User: How can a nanobody grip a site where nonpolar patches lie among acidic and basic side chains? The target is pyridoxamine 5'-phosphate oxidase from Amycolatopsis.

Target: MVDDVGFGLLLDRQQCLALLRTASLGRVIYTHRAMPAVRPVRFTVVDDAVVFAVPPGSPLYAGARDAVVAFEADEFAADLGAGWYVSLLGRATESAAVDLGELPCPCPPPAGASHRFLRVPAETISGHRIACHAE

Starting nanobody: QVQLQESGGGLVQAGGSLRLSCAASGSGLNILKMGWYRQAPGKQRELVAHSTLDIFTRYADSVKGRFTISRDNAKNTVYLQMNSLKPEDTAVYYCNAKVERGRDPAREYWGQGTQVTVSS

Modelled complex:
Amino acid sequence: MVDDVGFGLLLDRQQCLALLRTASLGRVIYTHRAMPAVRPVRFTVVDDAVVFAVPPGSPLYAGARDAVVAFEADEFAADLGAGWYVSLLGRATESAAVDLGELPCPCPPPAGASHRFLRVPAETISGHRIACHAE
Amino acid sequence: QVQLQESGGGLVQAGGSLRLSCAASGSGLNILKMGWYRQAPGKQRELVAHSTLDIFTRYADSVKGRFTISRDNAKNTVYLQMNSLKPEDTAVYYCNAKVERGRDPAREYWGQGTQVTVSS
Repeated sequence: MVDDVGFGLLLDRQQCLALLRTASLGRVIYTHRAMPAVRPVRFTVVDDAVVFAVPPGSPLYAGARDAVVAFEADEFAADLGAGWYVSLLGRATESAAVDLGELPCPCPPPAGASHRFLRVPAETISGHRIACHAE
Repeated sequence: QVQLQESGGGLVQAGGSLRLSCAASGSGLNILKMGWYRQAPGKQRELVAHSTLDIFTRYADSVKGRFTISRDNAKNTVYLQMNSLKPEDTAVYYCNAKVERGRDPAREYWGQGTQVTVSS
């Protein structure tokens, strides 16, 4: 079924969750000073939720904790003619720490700081597979 | 522990073909992504092809139309059919997979590599 004219197929809930497990980078959309804010985050999936690290005292931590947020992850071919994207909504709450794996670059956290973790269950989730033309 | 075993590399003349295989072994595997990277001497490792579940395949522009990735999920194996090989395809080819085991978070694994050499 193609809901976007010529661009993709709807994914069901289980396909969306499975695709999130394949990715390590996503974006959190949250409210900061009554405006939408977007932050990229490294994440993992635990059960039916995304979990990501935030610096303590950050605008992301303050604005997302105990609030409904959106989250998005994707993967596209270089020509953007094929790929997928998944978005979800859920109430972010504090979570136990998880292993997010090694970073692509050695960017250690600030000295003396420790990260907090937020969990966003996939209360509403949707996604599309993108195929812009037949080849 | 997850182990990736590559096979199928070797020496071939330009215009020829090779088929690479990579089997993942271990108990309780759920293979999320599986595919191939390559590294030529003096160059950075680059993506060749990856399969994300049954939903998405990604190819490097330099191999699109010549290489085909496929999976056998029953054997936890990925294949790379390489046709119309060129000397610039010469590299060590590495299998790469993102794998869940049981309820543990997914982790990335690499094989030890297989040499592909294309003579002109």

Reply: It has to cover those patches while leaving nearby charges paired or exposed to water. All structures and binding effects here come from prediction rather than measurement. Numbering runs sequentially along each chain, not by an antibody scheme.

User: What does L32H/T52K/F56M do to the nanobody?

Reply: It is predicted to be strongly deleterious. Originally, binder L32 rests against target R21 and T22, T52 hydrogen-bonds to target E75, and F56 covers a target patch around W84. The mutant cannot be placed reliably, so the responsible mutation is unclear.

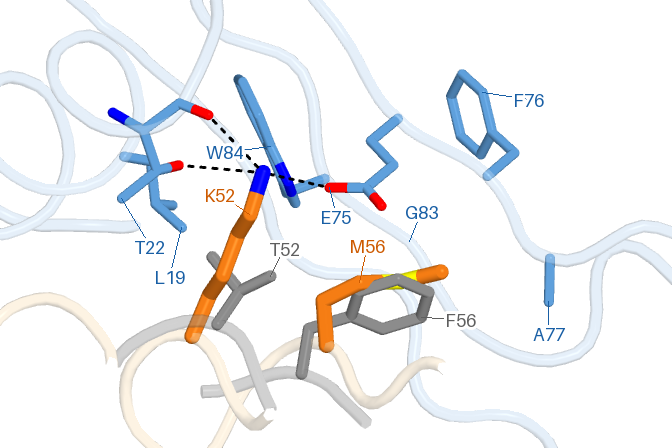
F56M and T52K near target T22, E75 and W84, with old side chains gray, new ones orange and target residues blue. Dashes in these pictures mark polar contacts in a single prediction; the description keeps to bonds found in a majority of the models.

User: And I55H/A106L?

Reply: The predicted effect is strongly negative, leaving no dependable binding geometry. Binder I55 normally contacts target L19 and R129, while A106 only grazes target R21. Polar histidine may suit that contact poorly, though leucine could also crowd the interface.

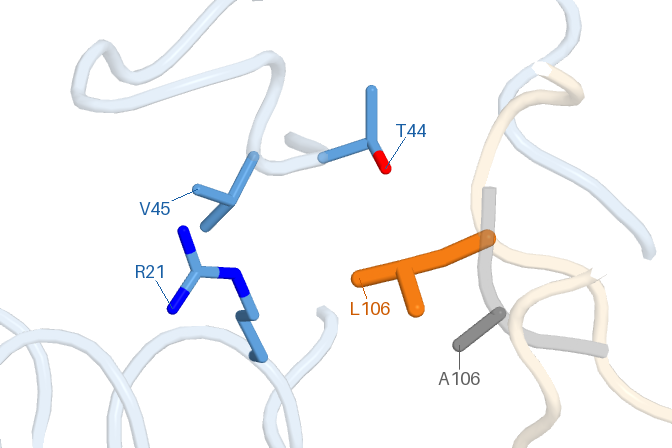
A106L beside target R21, T44 and V45.

User: What about L53V/I55F?

Reply: This mutant is predicted to bind worse, and its placement is uncertain. Binder L53 and I55 both originally touch target L19. Their replacements remain hydrophobic, suggesting that shape matters too.

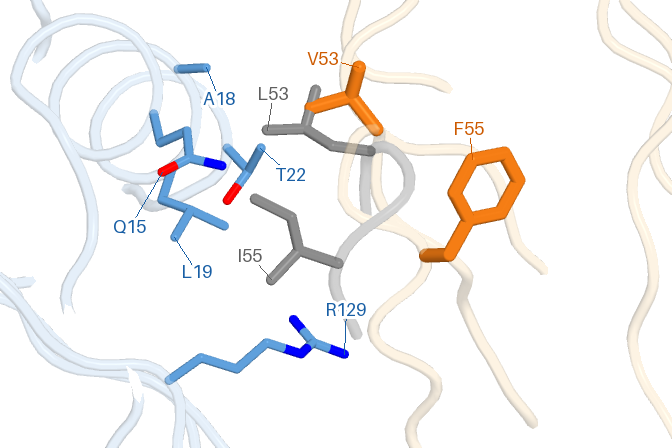
L53V and I55F near target A18, L19, T22 and R129.

User: How does R58K/E108D fare?

Reply: It is predicted to be neutral and is not kept. Both charges are preserved at marginal positions: binder residue 58 still brushes target E75 and F76, and D108 just reaches target E102.

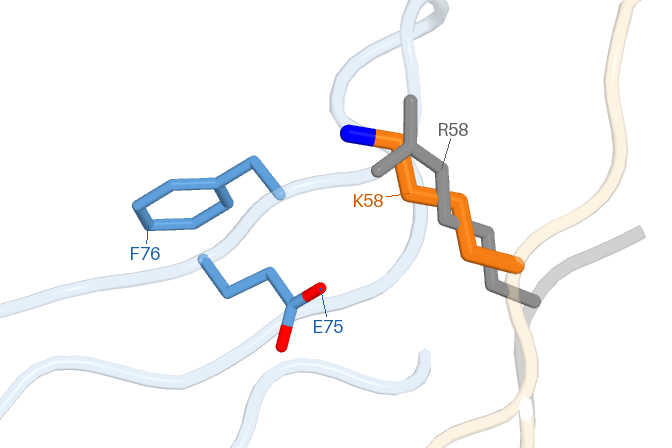
R58K beside target E75 and F76.

User: And L32W/K98T?

Reply: The pair is predicted to be severely damaging, with no trustworthy pose. Binder K98 originally hydrogen-bonds to target S24 and the backbone of T22 and A23. Threonine is probably too short to do so.

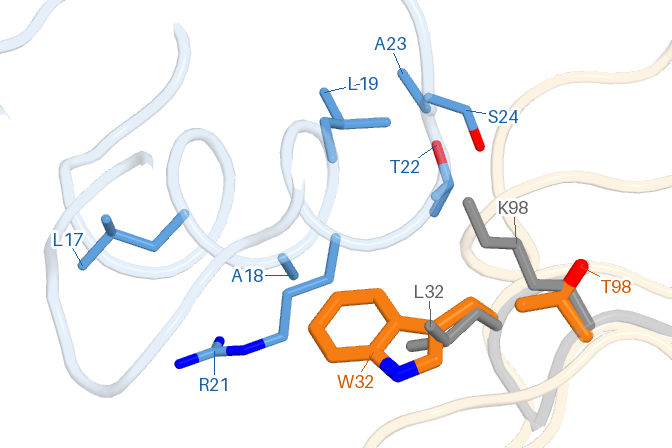
L32W/K98T, overlaid on the earlier design's pose, near target R21, T22, A23 and S24.

User: What about L32W/K98R?

Reply: It is predicted to bind worse. Binder W32 adds target A18 to its contacts and R98 hydrogen-bonds to the target backbone, but F56 loses target W84. Alongside W32, arginine costs less than threonine, perhaps because it retains a long hydrogen-bond donor.

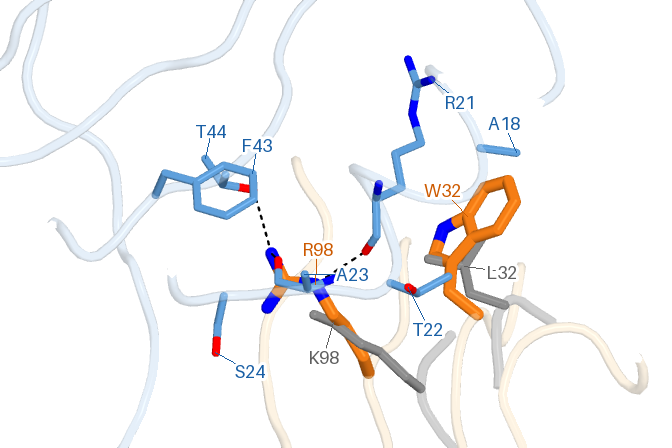
K98R and L32W near target A18, R21, T22 and A23.

User: What happens with K33R/T52I?

Reply: It is predicted to be beneficial and becomes the best design so far. Both positions give up polar bonds to target E75. Binder R33 instead hydrogen-bonds to the backbone of target T22, and I52 lies against target L19 and T22. Binder L53 loses its hold on that helix, so isoleucine may take over the nonpolar packing, though neither mutation is tested alone.

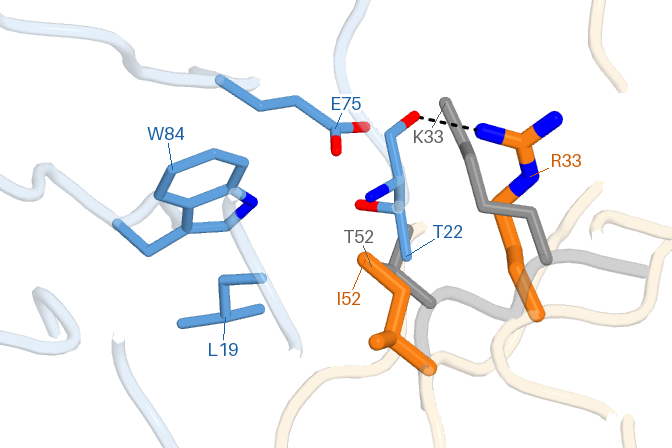
T52I and K33R near target L19, T22 and E75.

User: On that background, what does R58K/K98F/P105V do?

Reply: Its predicted effect is negative. Binder R58 now both packs and forms a salt bridge with target E75, whereas lysine keeps only the bridge. Binder positions 98 and 105 skim the target before and after, so the contacts offer little explanation.

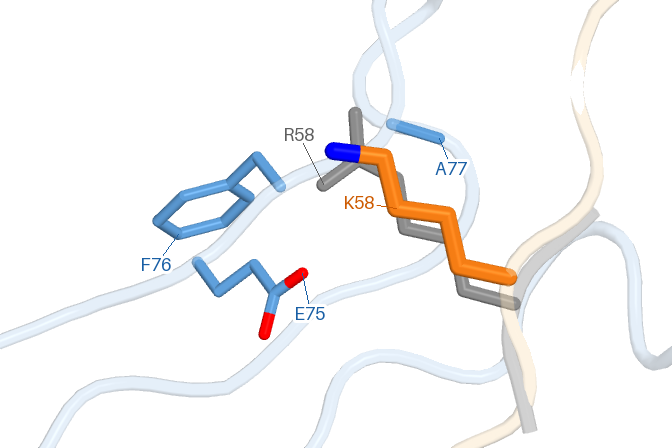
R58K near target E75, F76 and A77.

User: And T57I/E100L?

Reply: This is predicted to be advantageous, and both mutations carry forward. Binder residue 100 trades a salt bridge with target R21 for packing against it, plausibly using arginine's hydrocarbon stretch. Binder R103 gains packing with target D47, while position 57 makes no lasting contact either way.

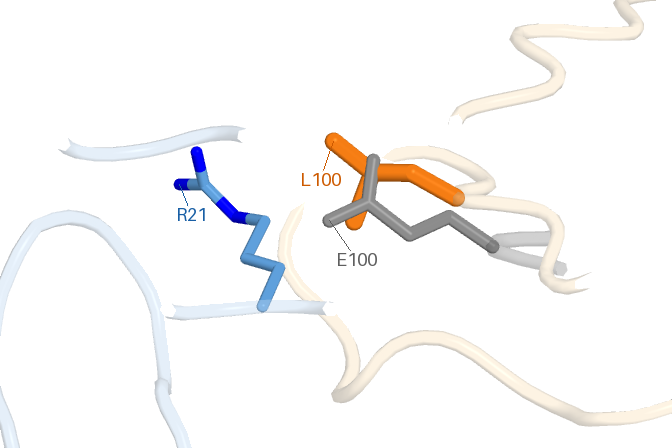
E100L beside target R21.

User: How about L32I/R33K/F56K?

Reply: The mutant is predicted to bind far worse and has no reliable pose. Binder F56 had covered target E75, A82, G83 and W84. A flexible, charged lysine probably replaces that flat ring poorly, though the other mutations also alter residues touching target T22.

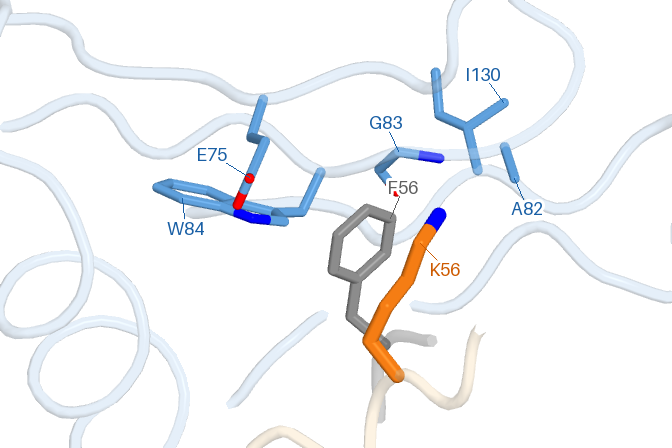
F56K near target E75, A82, G83 and W84.

User: What comes of I52L/R58L?

Reply: It is predicted to be strongly deleterious. Binder L52 keeps the same target neighbors, but L58 cannot form the salt bridge to target E75, and binder I55 and F56 each lose some packing. Covering an acid without pairing its charge may be costly, as may the altered branching at 52.

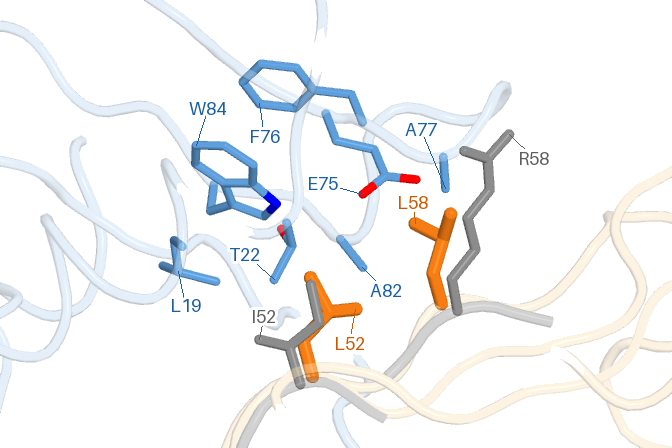
I52L and R58L near target L19, T22, E75 and A82.

User: And I52A/F56M/K98R?

Reply: The predicted effect is large and negative, with the binding geometry unresolved. Shrinking binder I52 and removing the F56 ring probably weaken packing around target L19 and W84 together.

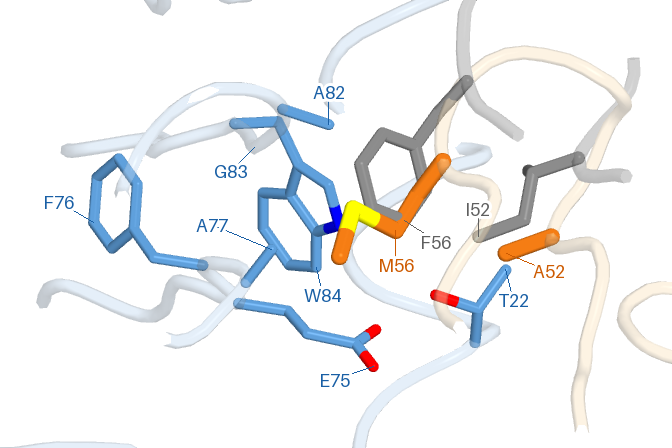
F56M and I52A near target T22, E75 and W84.

User: What does R58K/R101I/E108D do?

Reply: It is predicted to bind better, making it the best design so far. Binder K58 retains both packing and the salt bridge with target E75, and F56 regains target F76. Binder positions 101 and 108 have no steady contact. R58K/E108D is neutral in the starting design, so R101I or the changed background may matter, but the contacts do not settle this.

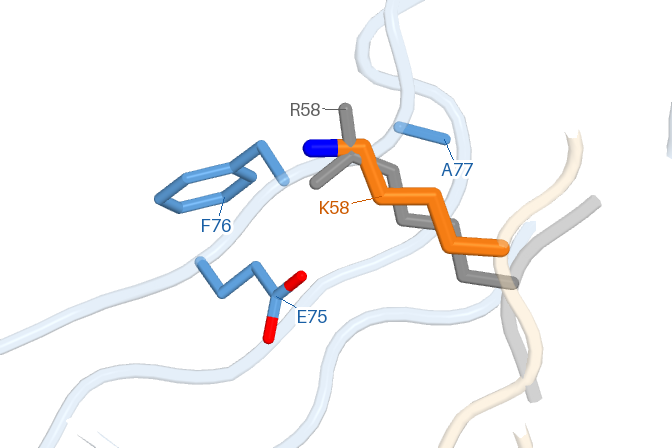
R58K alongside target E75, F76 and A77.

User: What about L32K/I55V/L100A?

Reply: It is predicted to be highly damaging, and no placement is convincing. Smaller side chains may uncover target L11, Q15, L19 and R129 at binder position 55, and target R21 at position 100. Binder K32 could also repel that arginine.

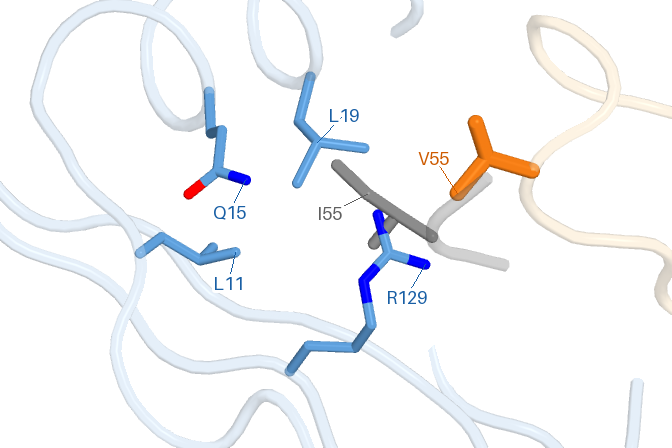
I55V near target L11, Q15, L19 and R129.

User: And R33K/I101G?

Reply: It is predicted to be tolerated, with no clear gain, and is not kept. Binder residue 33 swaps its hydrogen bond to target T22 for packing, and position 101 still lacks steady contact. Binder R103 loses its salt bridge to target D47, suggesting that neither bond is essential.

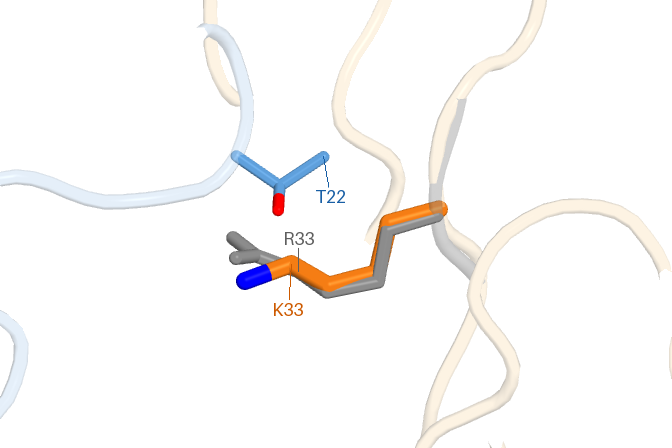
R33K beside target T22.

User: Which design is best overall, and what does this target want?

Reply: The best carries K33R/T52I/T57I/R58K/E100L/R101I/E108D. It is predicted to bind far better than the start, with moderate confidence in its modelled interface.

Sequence: QVQLQESGGGLVQAGGSLRLSCAASGSGLNILRMGWYRQAPGKQRELVAHSILDIFIKYADSVKGRFTISRDNAKNTVYLQMNSLKPEDTAVYYCNAKVLIGRDPARDYWGQGTQVTVSS

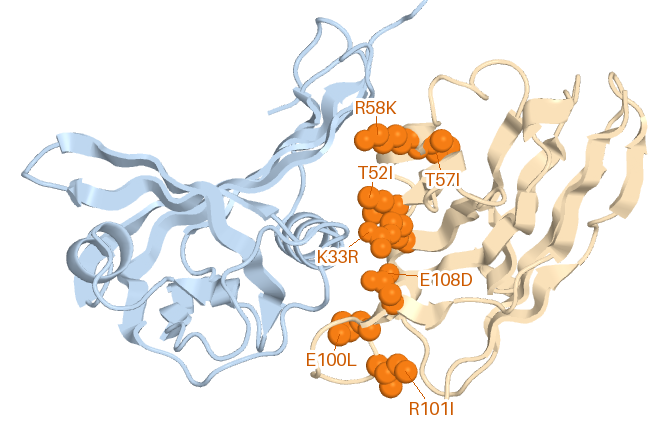
The final complex, with the target pale blue, the binder pale orange and side chains that differ from the start as orange spheres.

The predictions favor nonpolar coverage of the target helix bearing L19, R21 and T22, supplied by binder L32, I52, I55 and L100. They also favor an aromatic F56 against target W84 and its neighbors, and a positive side chain at binder position 58 to pair with target E75. Long basic residues at binder positions 33 and 98 suit the area around target T22, while binder K64 and R103 pair with target D79 and D47.

Since the mutations come in groups, these individual preferences are inferences. The predictions argue against putting charge into the nonpolar contacts, shrinking or reshaping binder I52 and I55, removing the F56 ring, or leaving target E75 without a positive partner.